The binder, a nanobody, covers a mixed patch of its target, a winged helix-turn-helix domain-containing protein from Halobacteria. Acidic and basic side chains surround a cluster of methionines, with a tyrosine-bearing strand along one edge. Both the structures and the binding outcomes described here are computed predictions; nothing has been measured.

Target sequence: MNERKSAHWMKQLDERILEYIDRDGMATPRMMARDRAFTASPSHIWERCQMLYYIRFVEPIYSDMYDLTTDGMLYLQGKIDADHRPKPTVERVLGG

Starting nanobody: EVQLVESGGGLVQAGGSLRLSCVASGITDIRKAMAWYRQPPGNERDWVATIGRTDTDYADSVKGRFTVSRDNAKNTLYLQMNSLEPEDTATYYCWDNRNKIWGQGTLVTVSS

The predicted pose of the binder on its target:
Amino acid sequence: MNERKSAHWMKQLDERILEYIDRDGMATPRMMARDRAFTASPSHIWERCQMLYYIRFVEPIYSDMYDLTTDGMLYLQGKIDADHRPKPTVERVLGG
Amino acid sequence: EVQLVESGGGLVQAGGSLRLSCVASGITDIRKAMAWYRQPPGNERDWVATIGRTDTDYADSVKGRFTVSRDNAKNTLYLQMNSLEPEDTATYYCWDNRNKIWGQGTLVTVSS
């Protein structure tokens, strides 16, 4: 059993997002917010998707449709360490 | 070898309807999420609709007018387009995320 190597900034919601996209292949924040595994709003899920995109665990497909990257899959399998990536902050994700 | 073939496009007057089909051939599992995108002339490809395992979602510009569905027995994804507007003019594509492939597209032209 390979345990995930999460980063200190990651939320439980981030794990639910990655698991959902892994299962379904891609999703919008609205689709995830309607699933019983989630208690977060679409906006909140979208914010977490931006953090996960910054560290390249997910990627958008032409809008707010998110797909899991190879690194996201490896993270779920316990094969890479999220804490070795630059921490996503509001400034780093939205700065410009 | 996986292929997606869209069909059902054509010329239609505003207010009309069209039904697009996307037939998947080869080893494609359409039970996972699949999507429709469109590319208006001279513009980037835009998301239209997604059908997931148990849920659907739509771009705000088409919600209430377009309906995505699938027939697993026929390996076919559908997009029913009602109350068409000239702004819906585009080449419509289906997307298979598992294989990272696009179909060839089918042109929809909505005239006033």

Numbering runs sequentially along each chain. On the target, helices supply Asp24, Arg30, Met31 and Arg34, a loop supplies Met26 and Thr28, and strands supply Ile61, Tyr62, Met65 and Asp67. In the starting model, the binder's CDR2 pairs Arg53 with Asp24, Asp55 with Arg34, and Asp57 with Arg30. In its CDR3, Lys100 pairs with Asp67, while Asn97 sits by Gly25 and Met26. Framework residues Tyr37, Arg45 and Trp102 lie against Tyr62.

Each trial changes the parent, meaning the best design so far.

## Trial 1: D55Y

Predict the consequence of D55Y for target engagement.

Result: Probably much weaker engagement, so the parent stays. Asp55, in the binder's CDR2, forms a salt bridge with the target's Arg34. The model cannot place Tyr55 reliably, so its new contacts are unknown. A large ring may simply be hard to fit where a small side chain sat.

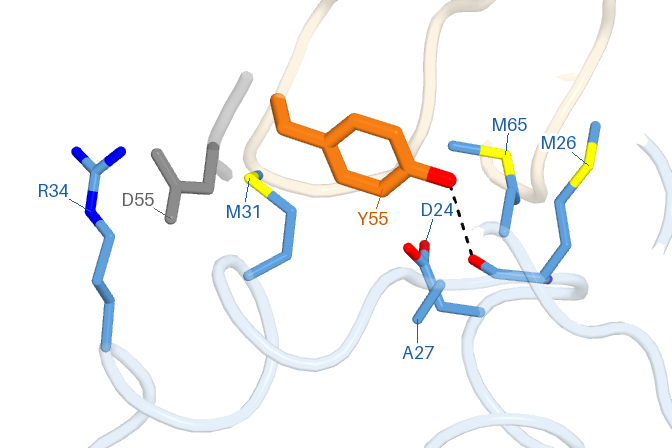
D55Y beside the target's Met31 and Arg34, with the old side chain gray, the new one orange and target residues blue. Dashes in these pictures mark polar contacts in a single prediction; a bond that most other predictions lack is treated as absent in the text.

## Trial 2: A35V

Should A35V be avoided?

Result: Yes, predicted binding drops, and the parent is kept. Ala35, in CDR1, only grazes the target's Met26, and the position of Val35 is uncertain. Contacts explain little here; the extra bulk may disturb a close fit.

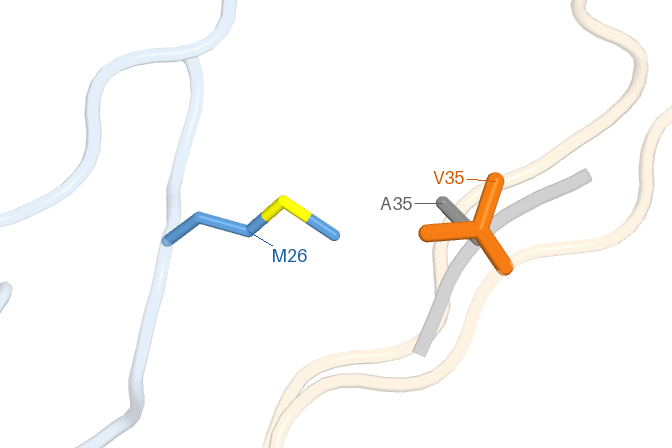
A35V near the target's Met26.

## Trial 3: D57N

With respect to the target, does the D57N variant of the binder bind more tightly than the parent?

Result: No; predicted binding is far weaker, and the parent remains. Asp57, in CDR2, forms a salt bridge with the target's Arg30, hydrogen-bonds to Thr28 and lies against Met31. Asparagine is nearly the same size but uncharged, so losing the charge opposite arginine is the likely cost. The variant's own contacts cannot be read with confidence.

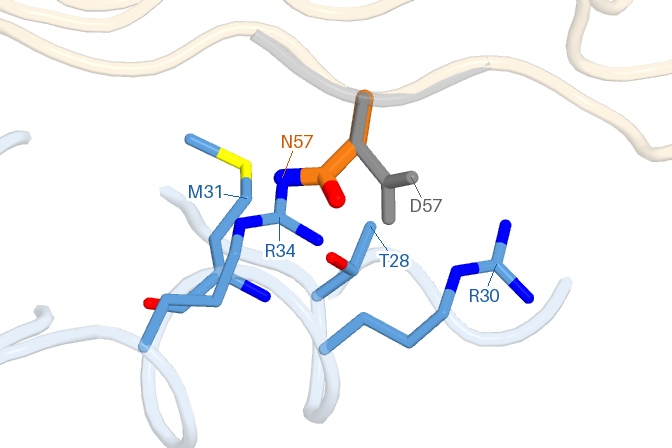
D57N laid onto the earlier design's pose, with the target's Thr28, Arg30, Met31 and Arg34.

## Trial 4: K100L

Does K100L bring about stronger binding than that of the parent?

Result: No, binding is predicted to weaken, and the parent carries on. Lys100, in CDR3, forms a salt bridge with the target's Asp67. Leucine has no charge to offer that aspartate, which plausibly accounts for the loss, though where Leu100 settles is unclear.

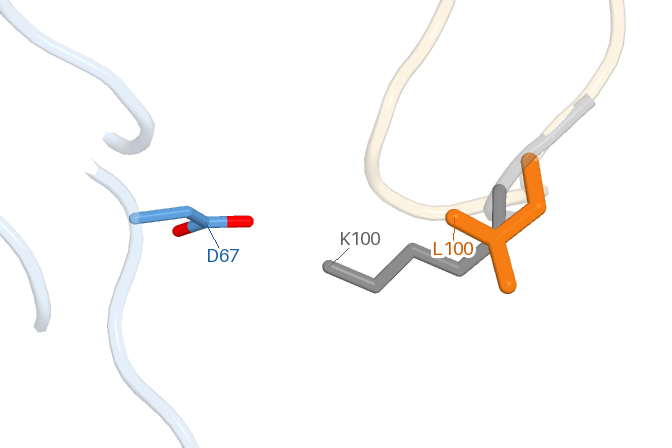
K100L facing the target's Asp67.

## Trial 5: R53Y

Predict the consequence of R53Y for target engagement.

Result: Probably weaker engagement, so the mutation is dropped. Arg53, in CDR2, pairs with the target's Asp24 despite having the like-charged Arg23 close by. Tyrosine cannot replace that salt bridge, a likely reason for the drop. The model gives no dependable view of what Tyr53 touches instead.

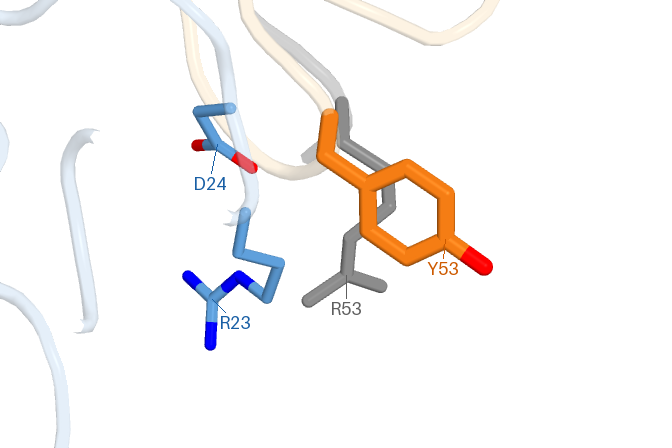
R53Y near the target's Arg23 and Asp24.

## Trial 6: D55E/D57S/K100R

Should D55E/D57S/K100R be avoided?

Result: Yes, predicted binding drops sharply, and the parent stands. Glu55 and Arg100 keep the charges that face the target's Arg34 and Asp67, but Ser57 gives up the charge facing Arg30. That loss is a reasonable suspect, given D57N alone, yet the trial cannot separate the three. None of the new side chains is placed reliably.

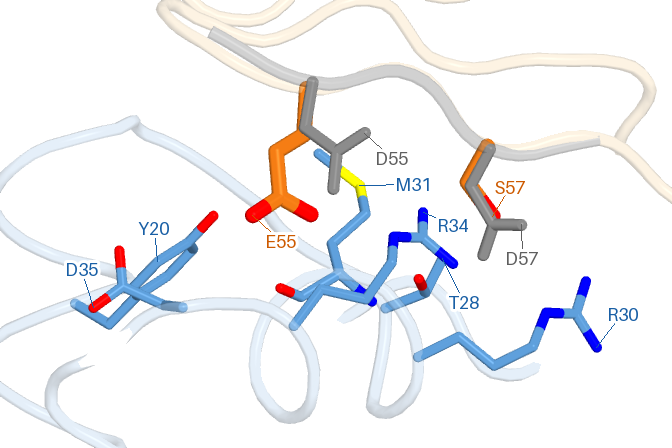
D57S and D55E laid onto the earlier design's pose, with the target's Arg30, Met31 and Arg34.

## Trial 7: K32Y/T50K/D55A

With respect to the target, does the K32Y/T50K/D55A variant of the binder bind more tightly than the parent?

Result: Yes, it is predicted to bind more tightly, and it becomes the new parent. Lys50, in CDR2, now forms a salt bridge with the target's Asp24, hydrogen-bonds to the backbone of Asp24 and Met26, and lies against Met26 and Met31. Thr50 touched only Met31 and Met65.

There are costs: Ala55 gives up the salt bridge with Arg34, Tyr32 loses Lys32's contact with Asp24, and Arg53 loses its salt bridge with Asp24. The longer reach of Lys50 may help, but the three mutations are not tested apart.

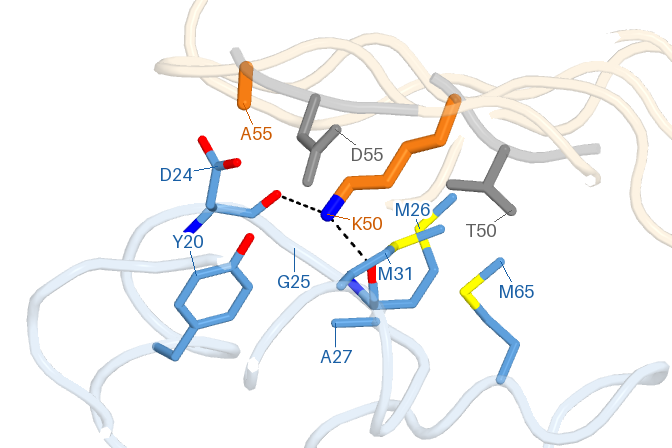
T50K and D55A with the target's Asp24, Met26, Met31 and Met65.

## Trial 8: R53K/N97W/K100R

Does R53K/N97W/K100R bring about stronger binding than that of the parent?

Result: No, predicted binding weakens, and the parent is unchanged. In CDR3, Trp97 spreads over the target's Ile21, Asp22, Gly25, Leu68 and Met73 but leaves Met26. Arg100 keeps the salt bridge with Asp67, and Lys53 loses a hydrogen bond to the backbone of Arg23.

Elsewhere, Ala33 leaves Met26 and Arg45 leaves Tyr62. The bulky tryptophan may be displacing its neighbors, though blame cannot be assigned within the trio.

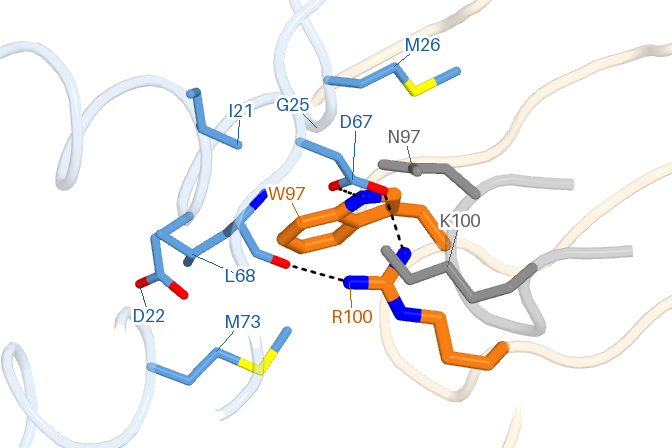
N97W and K100R with the target's Ile21, Gly25, Asp67 and Leu68.

## Trial 9: M34F/T54I/D57R

Predict the consequence of M34F/T54I/D57R for target engagement.

Result: Probably much weaker engagement; the parent holds. In this parent, Asp57 pairs with the target's Arg34, and Arg57 loses that salt bridge. Ile54 gains contact with Tyr20 but loses Thr54's side-chain hydrogen bond to Asp24, while Phe34 makes no lasting contact. Placing a positive charge near the target's arginines is a plausible problem, but the mutations come together.

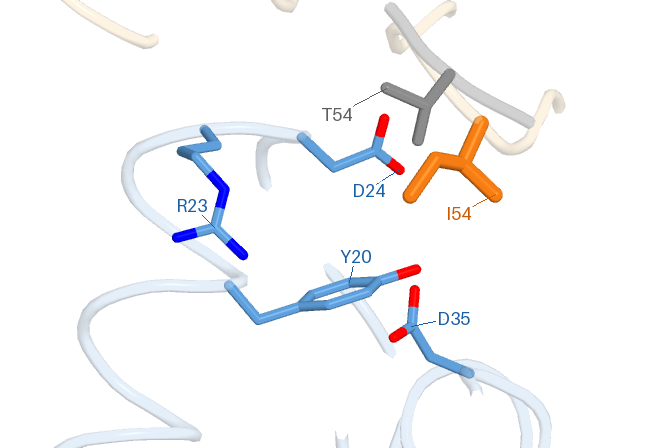
T54I near the target's Tyr20 and Asp24.

## Trial 10: A55V/D57F/N97M

Should A55V/D57F/N97M be avoided?

Result: Yes, a large drop in binding is predicted, and the parent is retained. Phe57 cannot form Asp57's salt bridge with the target's Arg34, and Met97 cannot reproduce Asn97's hydrogen bonds to Asp67 and the Met26 backbone. Val55 adds bulk where alanine barely met Asp24. Missing charge at 57 is a likely contributor, but the model settles neither the new contacts nor each mutation's share.

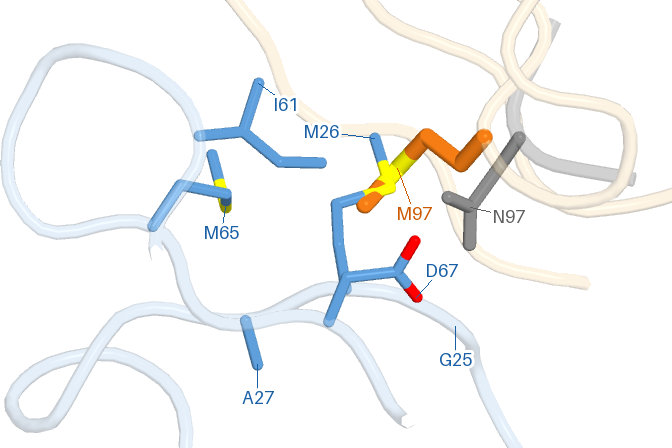
N97M laid onto the earlier design's pose, with the target's Gly25, Met26 and Asp67.

## Trial 11: N97K

With respect to the target, does the N97K variant of the binder bind more tightly than the parent?

Result: No; predicted binding is far weaker, so asparagine stays. Lys97 does gain a salt bridge with the target's Asp67, but Lys100 loses its own. Contact with Met26 disappears too. Two lysines probably compete for one aspartate, so the new salt bridge brings no net gain.

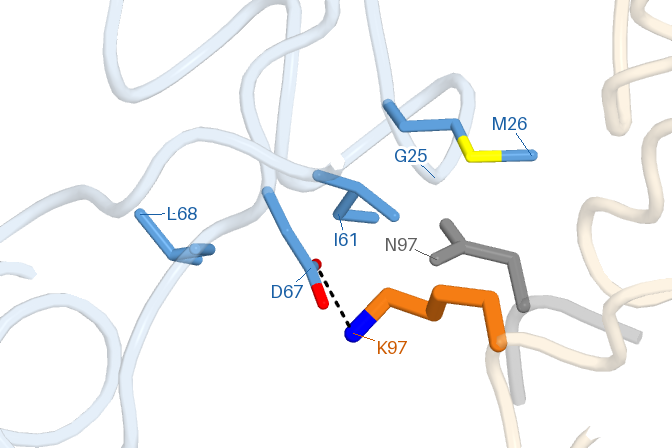
N97K with the target's Gly25, Met26 and Asp67.

## Trial 12: R31S/N97Y/K100D

Does R31S/N97Y/K100D bring about stronger binding than that of the parent?

Result: No, binding is predicted to weaken greatly, and the parent persists. Lys100 pairs with the target's Asp67; Asp100 would set two negative charges near each other, a likely penalty. Tyr97 replaces an asparagine that bonds to Asp67 and the Met26 backbone, whereas Arg31 had no lasting contact to lose. The variant's arrangement is uncertain, and the effects are not separated.

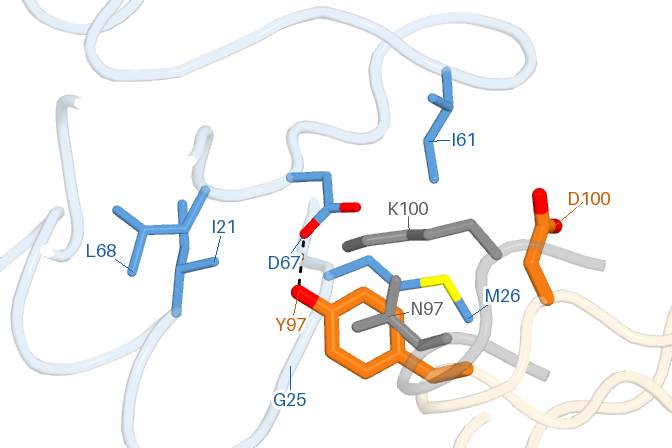
N97Y and K100D with the target's Met26, Asp67 and Leu68.

## Trial 13: K50I

Predict the consequence of K50I for target engagement.

Result: Probably stronger engagement, and Ile50 joins the parent. Lys50's salt bridge with the target's Asp24 and its backbone hydrogen bonds disappear. Ile50 instead lies against Met26, Met31 and Met65, where a greasy side chain plausibly suits the methionines better than a charged one.

Nearby, Ala33 regains a backbone hydrogen bond with Asp24, and Thr56 regains one to Arg34 through its own backbone.

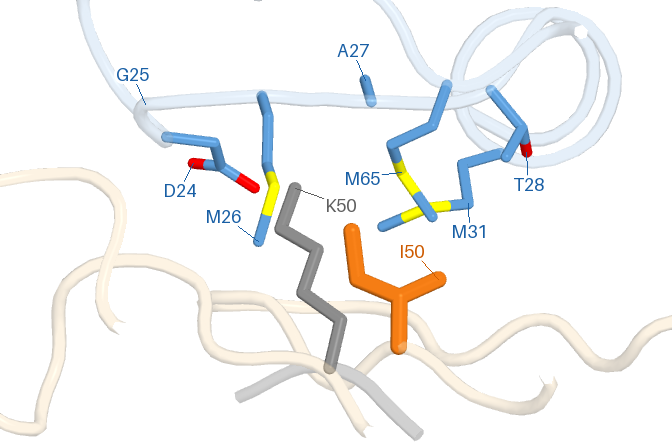
K50I among the target's Met26, Met31 and Met65, with Asp24 nearby.

## Trial 14: T56D

Should T56D be avoided?

Result: Yes, predicted binding drops, and Thr56 remains. The hydrogen bond from this residue's backbone to the target's Arg34 survives. Contacts are lost elsewhere: Tyr37 leaves Ile61, and Arg45 leaves Tyr62. An acid near arginine might look helpful, so the local contacts do not explain this result.

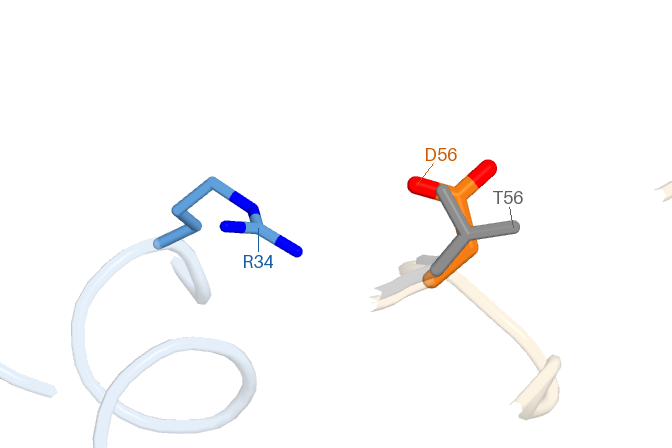
T56D near the target's Arg34.

## Trial 15: N97S

With respect to the target, does the N97S variant of the binder bind more tightly than the parent?

Result: Yes, tighter binding is predicted, and Ser97 is carried forward. Asn97's hydrogen bonds to the target's Asp67 and the Gly25 backbone are gone, but Ser97 lies against both Gly25 and Met26. Trp47 also gains a hydrogen bond to Ser63. A smaller side chain may fit this close spot better, enough to offset the lost bonds.

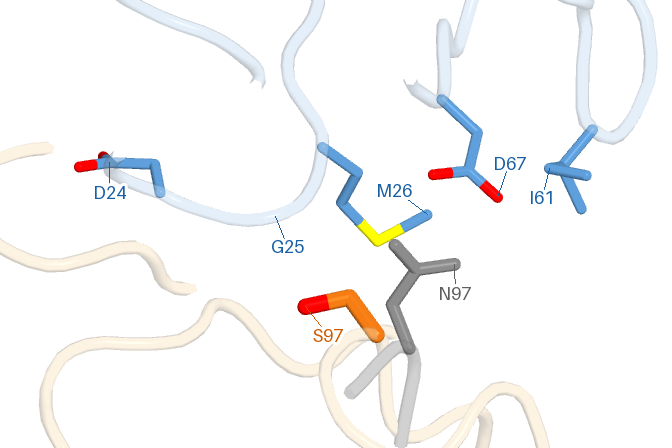
N97S with the target's Gly25, Met26 and Asp67.

## Trial 16: G52R/A55D/T56S

Does G52R/A55D/T56S bring about stronger binding than that of the parent?

Result: No; predicted binding essentially matches the parent, which is kept. Arg52 reaches across the target's Tyr20, Asp24, Ala27 and Met31, with hydrogen bonds to Tyr20 and nearby backbone. Asp55 pairs with Arg34, and Ser56 keeps its backbone bond there.

Against this, Asp57 loses its hydrogen bond to Thr28 and its packing against Arg30, and Ala33 leaves Met26. Gains and losses may cancel.

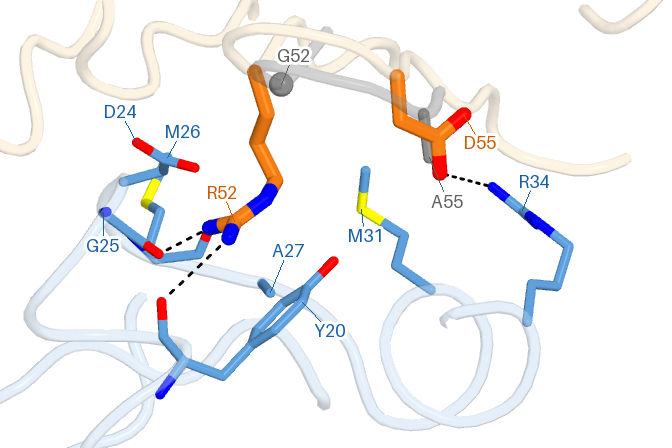
G52R and A55D with the target's Tyr20, Asp24, Met31 and Arg34.

## Trial 17: I50Y

Predict the consequence of I50Y for target engagement.

Result: Probably much weaker engagement, so Ile50 stays. Ile50 nestles among the target's Met26, Met31 and Met65. Tyrosine is larger and carries a polar hydroxyl, so it may not fit among them. Its actual resting place is not predicted reliably.

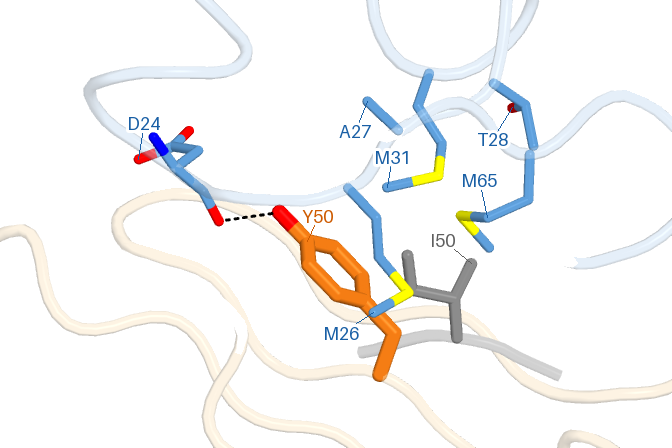
I50Y with the target's Met26, Met31 and Met65.

## Trial 18: A33P/I50V/G52T

Should A33P/I50V/G52T be avoided?

Result: Yes, predicted binding drops, and the parent is retained. Pro33 still touches the target's Met26 but loses Ala33's backbone hydrogen bond with Asp24. Val50, shorter than isoleucine, no longer reaches Met26, and Thr52 adds only light contact. Asp57 also loses its hydrogen bond to Thr28. The shorter side chain at 50 may contribute, but the mutations are not separated.

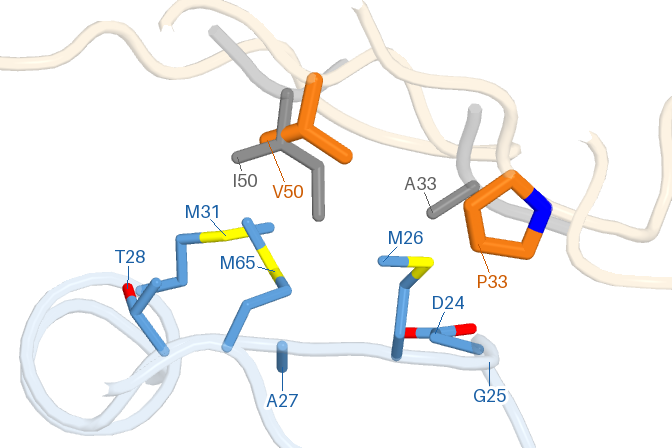
I50V and A33P with the target's Asp24, Met26, Met31 and Met65.

## The best design

The overall best is the parent left standing after trial 15. It carries K32Y, T50I, D55A and N97S, and its predicted binding is far stronger than the starting design's.

Final nanobody: EVQLVESGGGLVQAGGSLRLSCVASGITDIRYAMAWYRQPPGNERDWVAIIGRTATDYADSVKGRFTVSRDNAKNTLYLQMNSLEPEDTATYYCWDSRNKIWGQGTLVTVSS

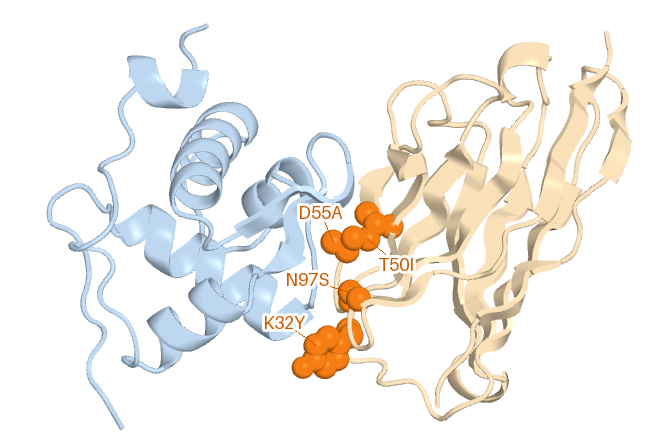
The whole final complex, with the target pale blue, the binder pale orange and the side chains changed from the start shown as orange spheres.

## What this target wants from a binder

The predictions favor a greasy, mid-sized side chain at position 50, set among the target's Met26, Met31 and Met65. Isoleucine beats lysine there in a direct comparison, and tyrosine fares far worse. Valine loses ground only in company, so its own effect is unknown.

At 97, beside Gly25 and Met26, small is favored. Serine improves on asparagine, while lysine is much worse despite its new salt bridge. Tryptophan, methionine and tyrosine appear only in losing combinations.

Charge matters around the edges. Keep Asp57 facing Arg30: even the close mimic asparagine is predicted to be costly. Keep Lys100 facing Asp67, and Arg53 near Asp24, since uncharged replacements weaken predicted binding at both. Arginine at 100 and lysine at 53 keep the charge but are tested only in combinations, none of which improves binding.

At 55, avoid tyrosine. Alanine belongs to a winning trio and aspartate returns in a neutral one, so a salt bridge with Arg34 seems optional. Leave Ala35 and Thr56 alone, and preserve the backbone at 33, with more caution there because proline was never tested by itself. Tyr32 arrived with other mutations, so its own value remains open.

The broader lesson is that a new contact is not automatically a gain: it has to suit its surroundings without costing the neighbors theirs.